# Editing a nanobody against a cupin barrel

The surface this nanobody covers is a patchwork of strands and loops, with charged side chains set among aromatic and aliphatic ones. It belongs to a Cupin 2 conserved barrel domain-containing protein from Rhodospirillales. Every structure here is modeled, so read every binding effect as a prediction.

Target: MSVQAYHQSLETKGYDAPVEKTWTPHRLNDTHTHDVDLYLYILDGEMTVSGPGYSTVCRPGDTIEVPGSQDHVEQVGDQGVRFLVATRPAGA

Starting nanobody: QVQLVESGGGLVQSGDSLRLSCTASGRTSGNYDLGWYRQAPGKRRELVADILIGGRIYYADSVKGRFTISRDNTKDTVYLQMNSLKPEDTAVYYCNADNPRTWLDYWGKGTQVTVSS

A model of the two together, with the target as the first chain:
Amino acid sequence: MSVQAYHQSLETKGYDAPVEKTWTPHRLNDTHTHDVDLYLYILDGEMTVSGPGYSTVCRPGDTIEVPGSQDHVEQVGDQGVRFLVATRPAGA
Amino acid sequence: QVQLVESGGGLVQSGDSLRLSCTASGRTSGNYDLGWYRQAPGKRRELVADILIGGRIYYADSVKGRFTISRDNTKDTVYLQMNSLKPEDTAVYYCNADNPRTWLDYWGKGTQVTVSS
């Protein structure tokens, strides 16, 4: 997906304006939930998002949505990751 | 809201050590993943080190073995011990607090570290 298509989809999906984050190589966010739904767009590097019955490797140009109530893990690749993330209230 | 205040920057010689401190307002550091970032003139802000709520620690490859991150939640403070400093470590160093439940983060104003050869 292009970054323009990601930005255009935010309003339709009800997400707030995205922010950019950069995380360290090998960072592991162990099993957790959040108070918000997440909508990510990967800019550089790699991150794997996993939950019950799934594991998705996200690379530049990939997007992923993670519902706030869903248990999941994020594992950052060995080159780190830079990404955009937008949020909306969970269950929206 | 979380306010972050960095201290400990300065001008040092190559090979010297510095210790940076960052204090979070509101007794909140235990609820946040904490980290240090840096930005040299004309460059993108880059990651340096993270220390997560659960105690996991991660470093950028460029500082591994020389820098050590630690936290003291009773003082709402995160530290960065920087040993064997090099001219390429010259940057403004920023503290970051990231709420893992909301993914809302906060940044300090930064502290300048300058390493002369």
């Amino acid at each position: 997906m292009s970054v323009q298509a990601y930005h255009q989809s935010l309003e339709t999906k009800g997400y707030d304006a995205p922010v950019e984050k950069t995380w360290t190589p090998h960072r592991l966010n162990d099993t957790h939930t959040h108070d918000v739904d997440l909508y990510l767009y990967i800019l550089d590097g790699e991150m794997t998002v996993s939950g019950p019955g799934y594991s998705t490797v996200c690379r530049p140009g990939d997007t992923i949505e993670v519902p706030g109530s869903q248990d999941h893990v994020e594992q950052v690749g060995d080159q780190g990751v830079r990404f955009l993330v937008a949020t909306r209230p969970a269950g929206a | 809201q979380v306010q972050l205040v960095e201290s400990g920057g300065g001008l040092v010689q190559s090979g010297d050590s510095l210790r940076l401190s960052c204090t979070a307002s509101g007794r909140t550091s235990g609820n946040y993943d904490l980290g240090w970032y840096r930005q040299a003139p004309g460059k993108r802000r880059e990651l340096v080190a993270d220390i997560l709520i659960g105690g996991r620690i991660y470093y950028a490859d460029s500082v591994k073995g020389r820098f050590t991150i630690s936290r003291d939640n009773t003082k709402d403070t995160v530290y960065l011990q920087m040993n064997s400093l090099k001219p390429e470590d010259t940057a403004v160093y920023y503290c970051n607090a990231d709420n893992p439940r909301t993914w809302l983060d906060y940044w300090g104003k930064g502290t300048q570290v300058t390493v002369s050869s």

Numbering runs sequentially along each chain, without an antibody scheme. The binder's framework and CDR2 cover target residues T22 to D30, while CDR3 reaches target K21, W23, H34 and D35. Each mutant is compared with the template, the best design so far.

## P100->N and R101->T

Together, these CDR3 edits probably leave the binder holding the target less tightly. T101 keeps the backbone hydrogen bond to target D35 but loses arginine's salt bridge and packing there, a plausible cost of the short side chain. N100, like the proline, only grazes the target.

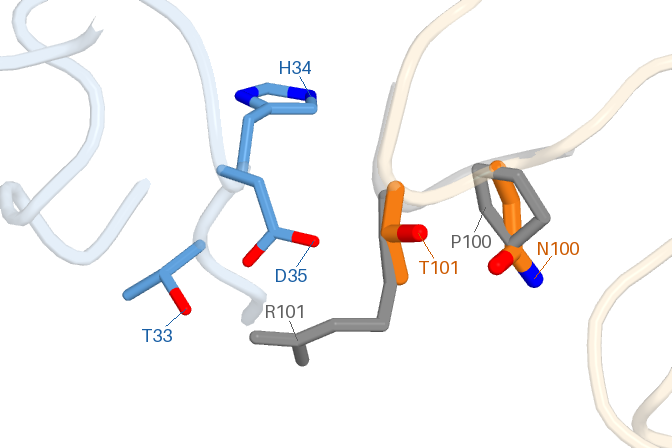
R101->T and P100->N near target T33, H34 and D35, with old side chains gray, new ones orange and target residues blue. Dashes in these pictures mark polar contacts in a single prediction; only those that persist from model to model count as bonds in the text.

## Y58->F and T102->W

Carrying these edits, the binder is predicted to bind far worse than the template. No reliable pose emerges to explain why. Phenylalanine lacks the hydroxyl with which binder Y58 can hydrogen-bond to the backbone of target L28, and tryptophan adds bulk near target D35 and V36.

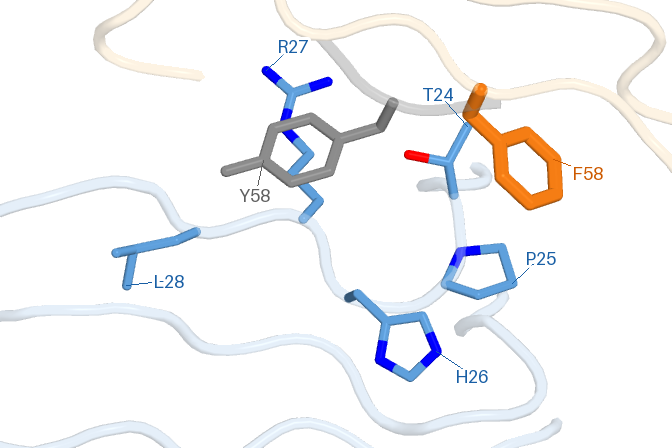
Y58->F beside target T24, H26, R27 and L28.

## L52->D and P100->S

Swapped into the template, this pair sharply impairs predicted binding. Binder L52 rests against target R27, so aspartate might seem a natural partner, but binder D33 and D50 already pair with that arginine. Another acid may crowd them, though the pose is too uncertain to tell.

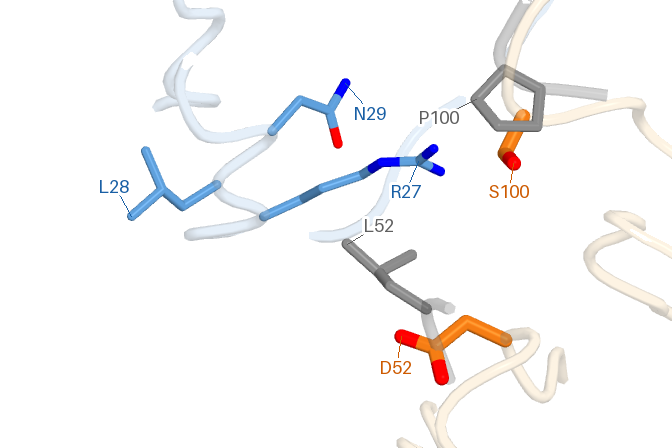
P100->S and L52->D, with target R27, L28 and N29.

## Y58->M and R101->H

With these edits, the binder is expected to bind much less tightly. The model cannot place it with confidence. Methionine cannot donate tyrosine's hydrogen bond to target L28, and a mostly neutral histidine is a poor substitute for arginine opposite target D35.

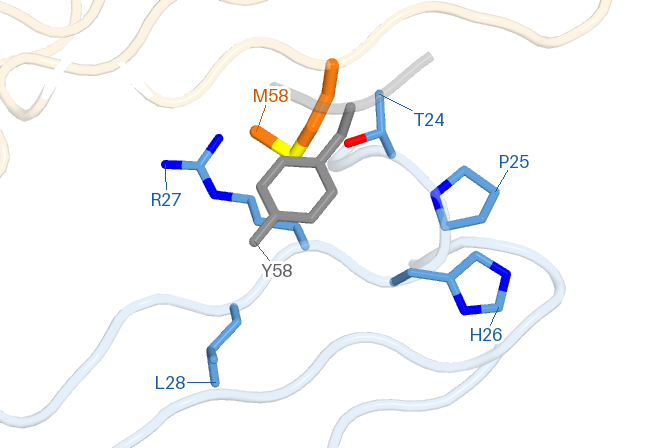
Y58->M beside target T24, H26, R27 and L28.

## Y58->L and Y59->F

These CDR2 edits probably loosen binding a great deal. L58 still touches target T24 and R27 but loses H26 and the hydrogen bond to L28, while F59 stays peripheral. Binder D50 also loses its hydrogen bond to target T24, suggesting a wider disturbance.

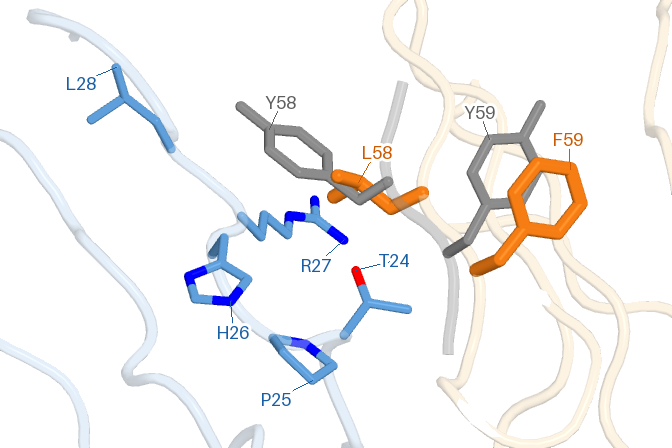
Y58->L and Y59->F near target residues T24 to L28.

## Y58->V and P100->Q

This mutant is modeled as binding far worse than the template. Short V58 reaches only target T24, and Q100 merely brushes the surface. The binder's framework slackens too: Y37 and L47 no longer rest against target T22.

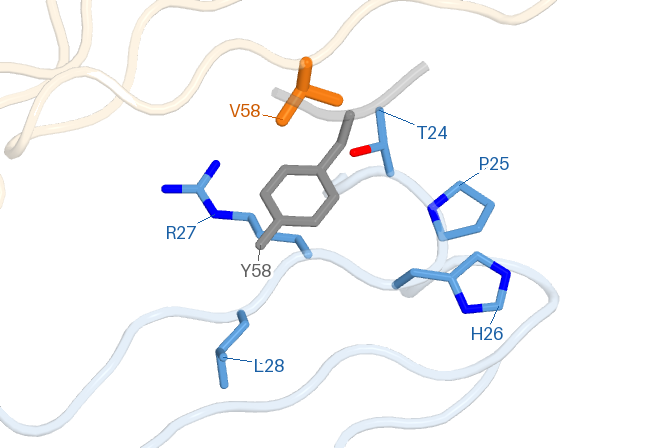
Y58->V beside target T24, H26, R27 and L28.

## Y58->W and D98->N

Introducing this pair severely impairs predicted binding. There is no dependable pose to inspect. Tryptophan may be too bulky for tyrosine's place, and asparagine removes the charge behind binder D98's salt bridge to target K21.

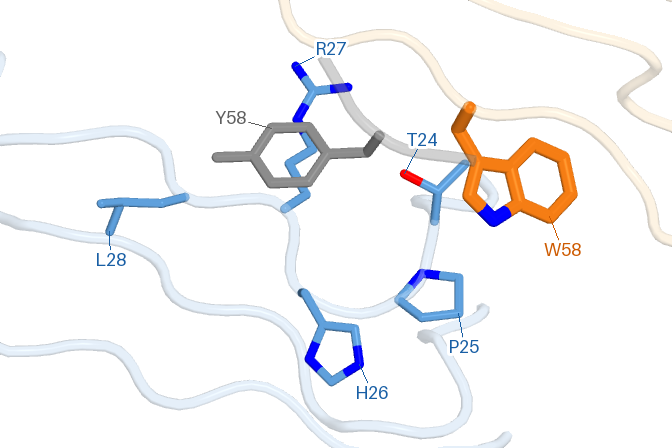
Y58->W beside target T24, H26, R27 and L28.

## Y58->V and D105->Q

With these two, the binder is expected to hold on far less tightly. Again the pose is unresolved. Valine gives up the ring that lies across target T24, H26 and R27, while glutamine neutralizes the binder's other acidic partner for target K21.

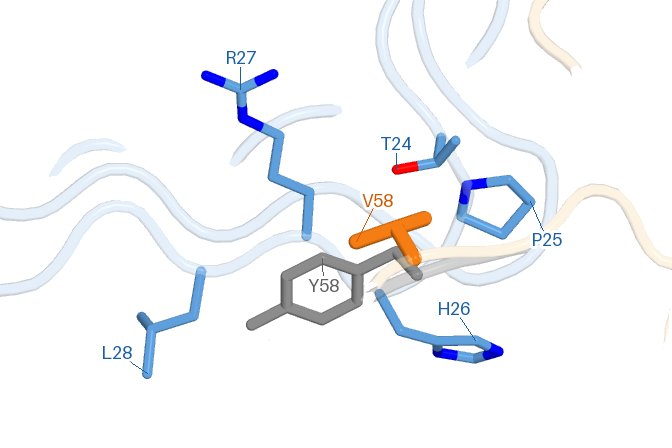
Y58->V near target residues T24 to L28, with the mutant laid onto the earlier design's pose.

## Y59->F and P100->I

These edits probably make the binder grip more tightly, and both enter the template. The contacts do not explain the gain: F59 skims target T24 and P25, and I100 skims T33 and H34. Replacing proline may let CDR3 settle differently, although the earlier mutants that replaced it fared worse.

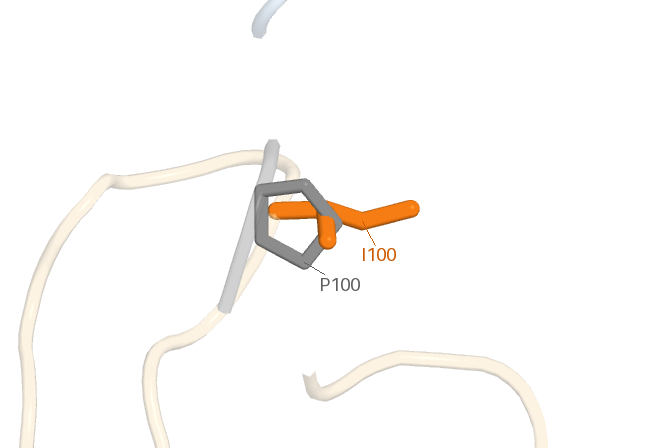
P100->I, with no target residue close enough to be drawn.

## Y58->H and W103->M

Carrying these edits, the binder is predicted to outperform the template, and both are kept. H58 gives up target H26 but preserves contact with T24 and R27 and the hydrogen bond to L28's backbone.

M103 touches less than tryptophan did, yet retains its backbone hydrogen bond to target K21 and still nestles against W23, H34, L38 and V85. Binder I100 gains a backbone hydrogen bond to target H34, and binder R56 settles against target L28 and D30. Flexible methionine may allow a closer fit, but neither edit is tested alone.

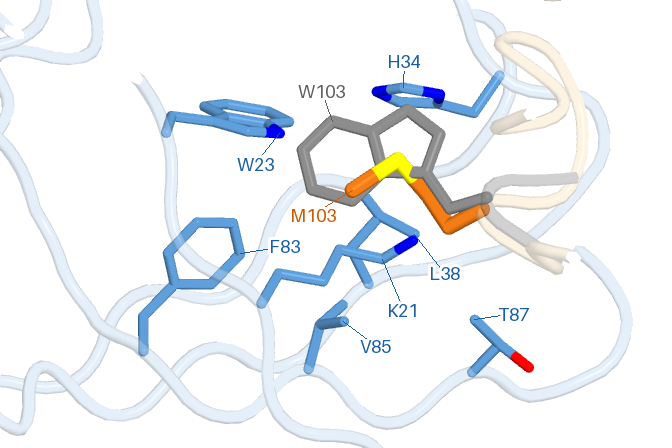
W103->M among target K21, W23, H34, L38, F83, V85 and T87.

## R56->N and H58->Y

In the new template, this pair greatly weakens predicted binding. The restored Y58 regains target H26 and keeps the bond to L28. N56, however, makes no lasting contact, so the lost salt bridge to target D30 is the likelier cause.

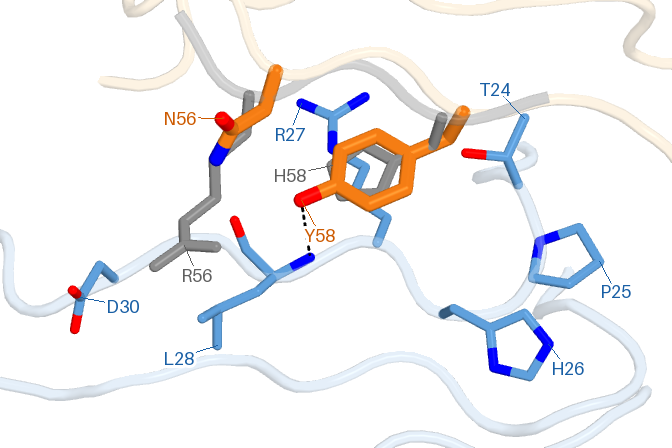
H58->Y and R56->N near target T24 to L28 and D30.

## D98->N and R101->G

With these edits, the binder is expected to bind much more weakly. N98 loses the salt bridge to target K21, and G101 retains only the backbone hydrogen bond to target D35. Backbone pairing alone seems insufficient to anchor CDR3.

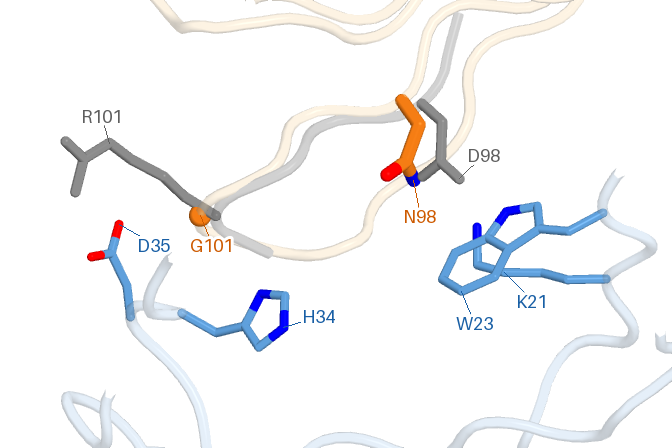
R101->G and D98->N near target K21, W23, H34 and D35.

## H58->T and D105->N

This combination probably leaves binding far looser. T58 hydrogen-bonds to target T24 but falls short of R27 and L28, and neighboring binder R56 loses its salt bridge to target D30. Neutral N105 also gives up the salt bridge to target K21.

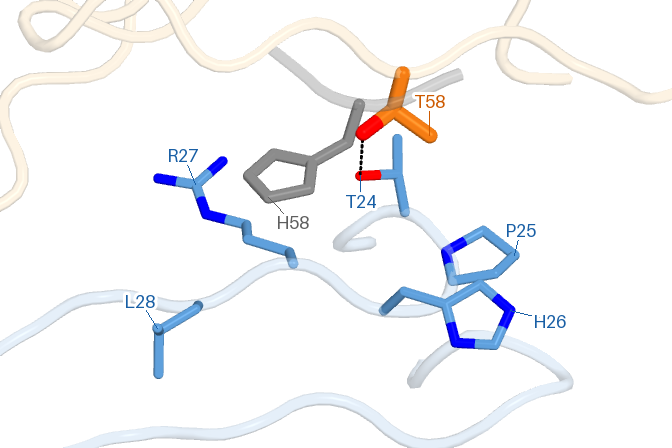
H58->T beside target T24, H26, R27 and L28.

## F59->T and D98->I

Carrying this pair, the binder fares far worse than the template in the prediction. Neither new residue stays in contact, and isoleucine offers target K21 no countercharge. Binder Y37 and D50 also lose their respective hydrogen bonds to target T22 and T24.

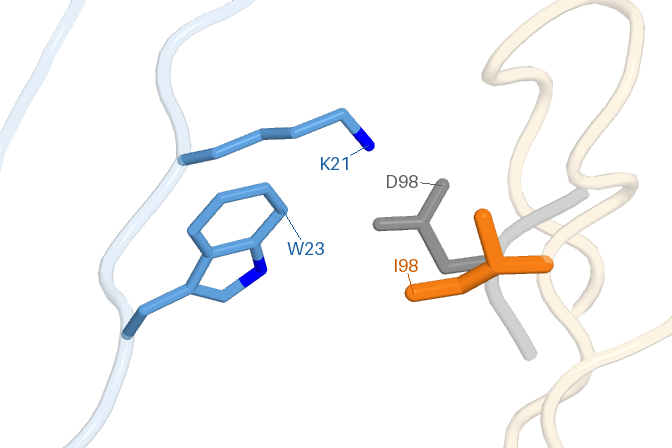
D98->I near target K21 and W23.

## R101->Y and M103->I

Swapped in, these edits cut predicted binding steeply. The binder adopts a different pose: Y101 takes over the patch around target W23, H34, L38 and V85, leaving I103 at the margin. Tyrosine's new hydrogen bonds apparently cannot repay the loss of the backbone bonds to target D35 and K21.

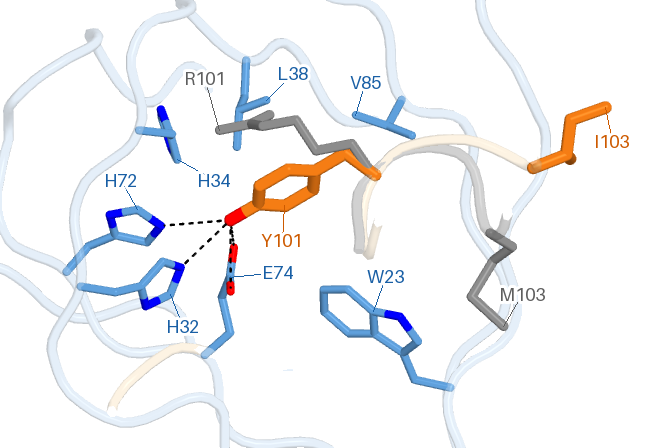
R101->Y and M103->I near target W23, H34, L38, E74 and V85, with the old binder laid onto the new pose.

## D98->E and R101->K

With these edits, the binder is expected to bind more tightly, and both are kept. The longer E98 holds its salt bridge to target K21, adds one to R27, and leans against and hydrogen-bonds to W23. K101 loses the salt bridge to target D35 but retains the packing and backbone bond, and gains a hydrogen bond to target T33. Glutamate's reach is an appealing explanation, though either edit could contribute.

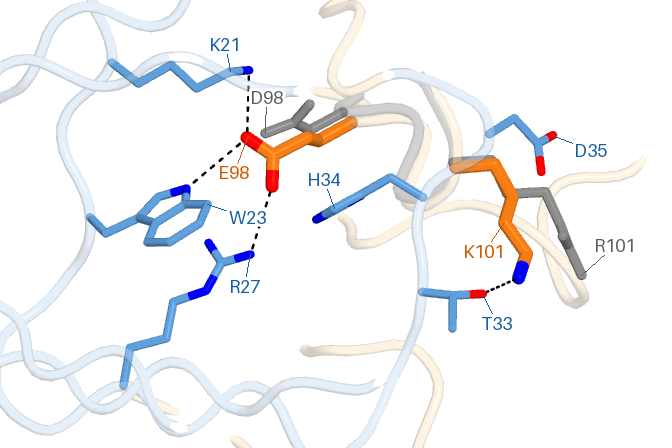
R101->K and D98->E among target K21, W23, R27, T33, H34 and D35.

## What this target wants

The best design carries Y58->H, Y59->F, D98->E, P100->I, R101->K and W103->M. It is predicted to bind far better than the starting nanobody, with a confidently modeled interface.

Final nanobody: QVQLVESGGGLVQSGDSLRLSCTASGRTSGNYDLGWYRQAPGKRRELVADILIGGRIHFADSVKGRFTISRDNTKDTVYLQMNSLKPEDTAVYYCNAENIKTMLDYWGKGTQVTVSS

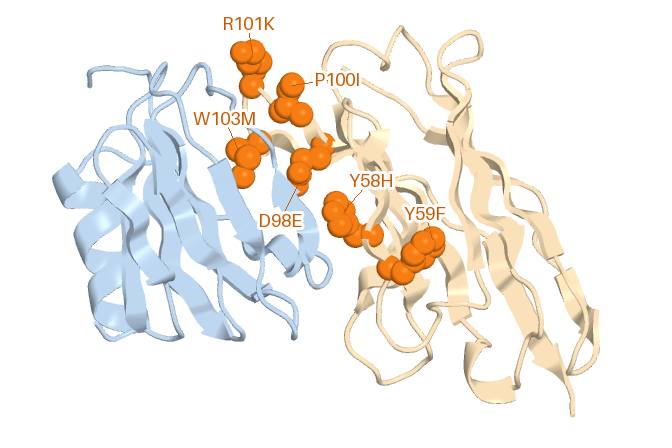
The final complex, with the target pale blue, the binder pale orange and side chains that differ from the start as orange spheres.

Because the edits come in pairs, each preference is an inference. The predictions favor acids facing target K21 and R27, supplied by binder D33, D50, E98 and D105, and an arginine at binder 56 facing target D30. Binder 58 suits histidine or tyrosine, rings that cover target T24 and R27 while hydrogen-bonding to L28's backbone.

In CDR3, they favor a long, basic side chain at 101 beside target D35, even without a salt bridge, and methionine at 103 against target W23, H34 and L38. Binder F59 and I100 belong to an improved mutant, though their side chains' roles are unclear. Unedited binder Y37 and L47 hold the target strand around T22.

The predictions argue against neutralizing binder 56, 98 or 105, putting a short, nonpolar or oversized residue at 58, or making 101 small or aromatic.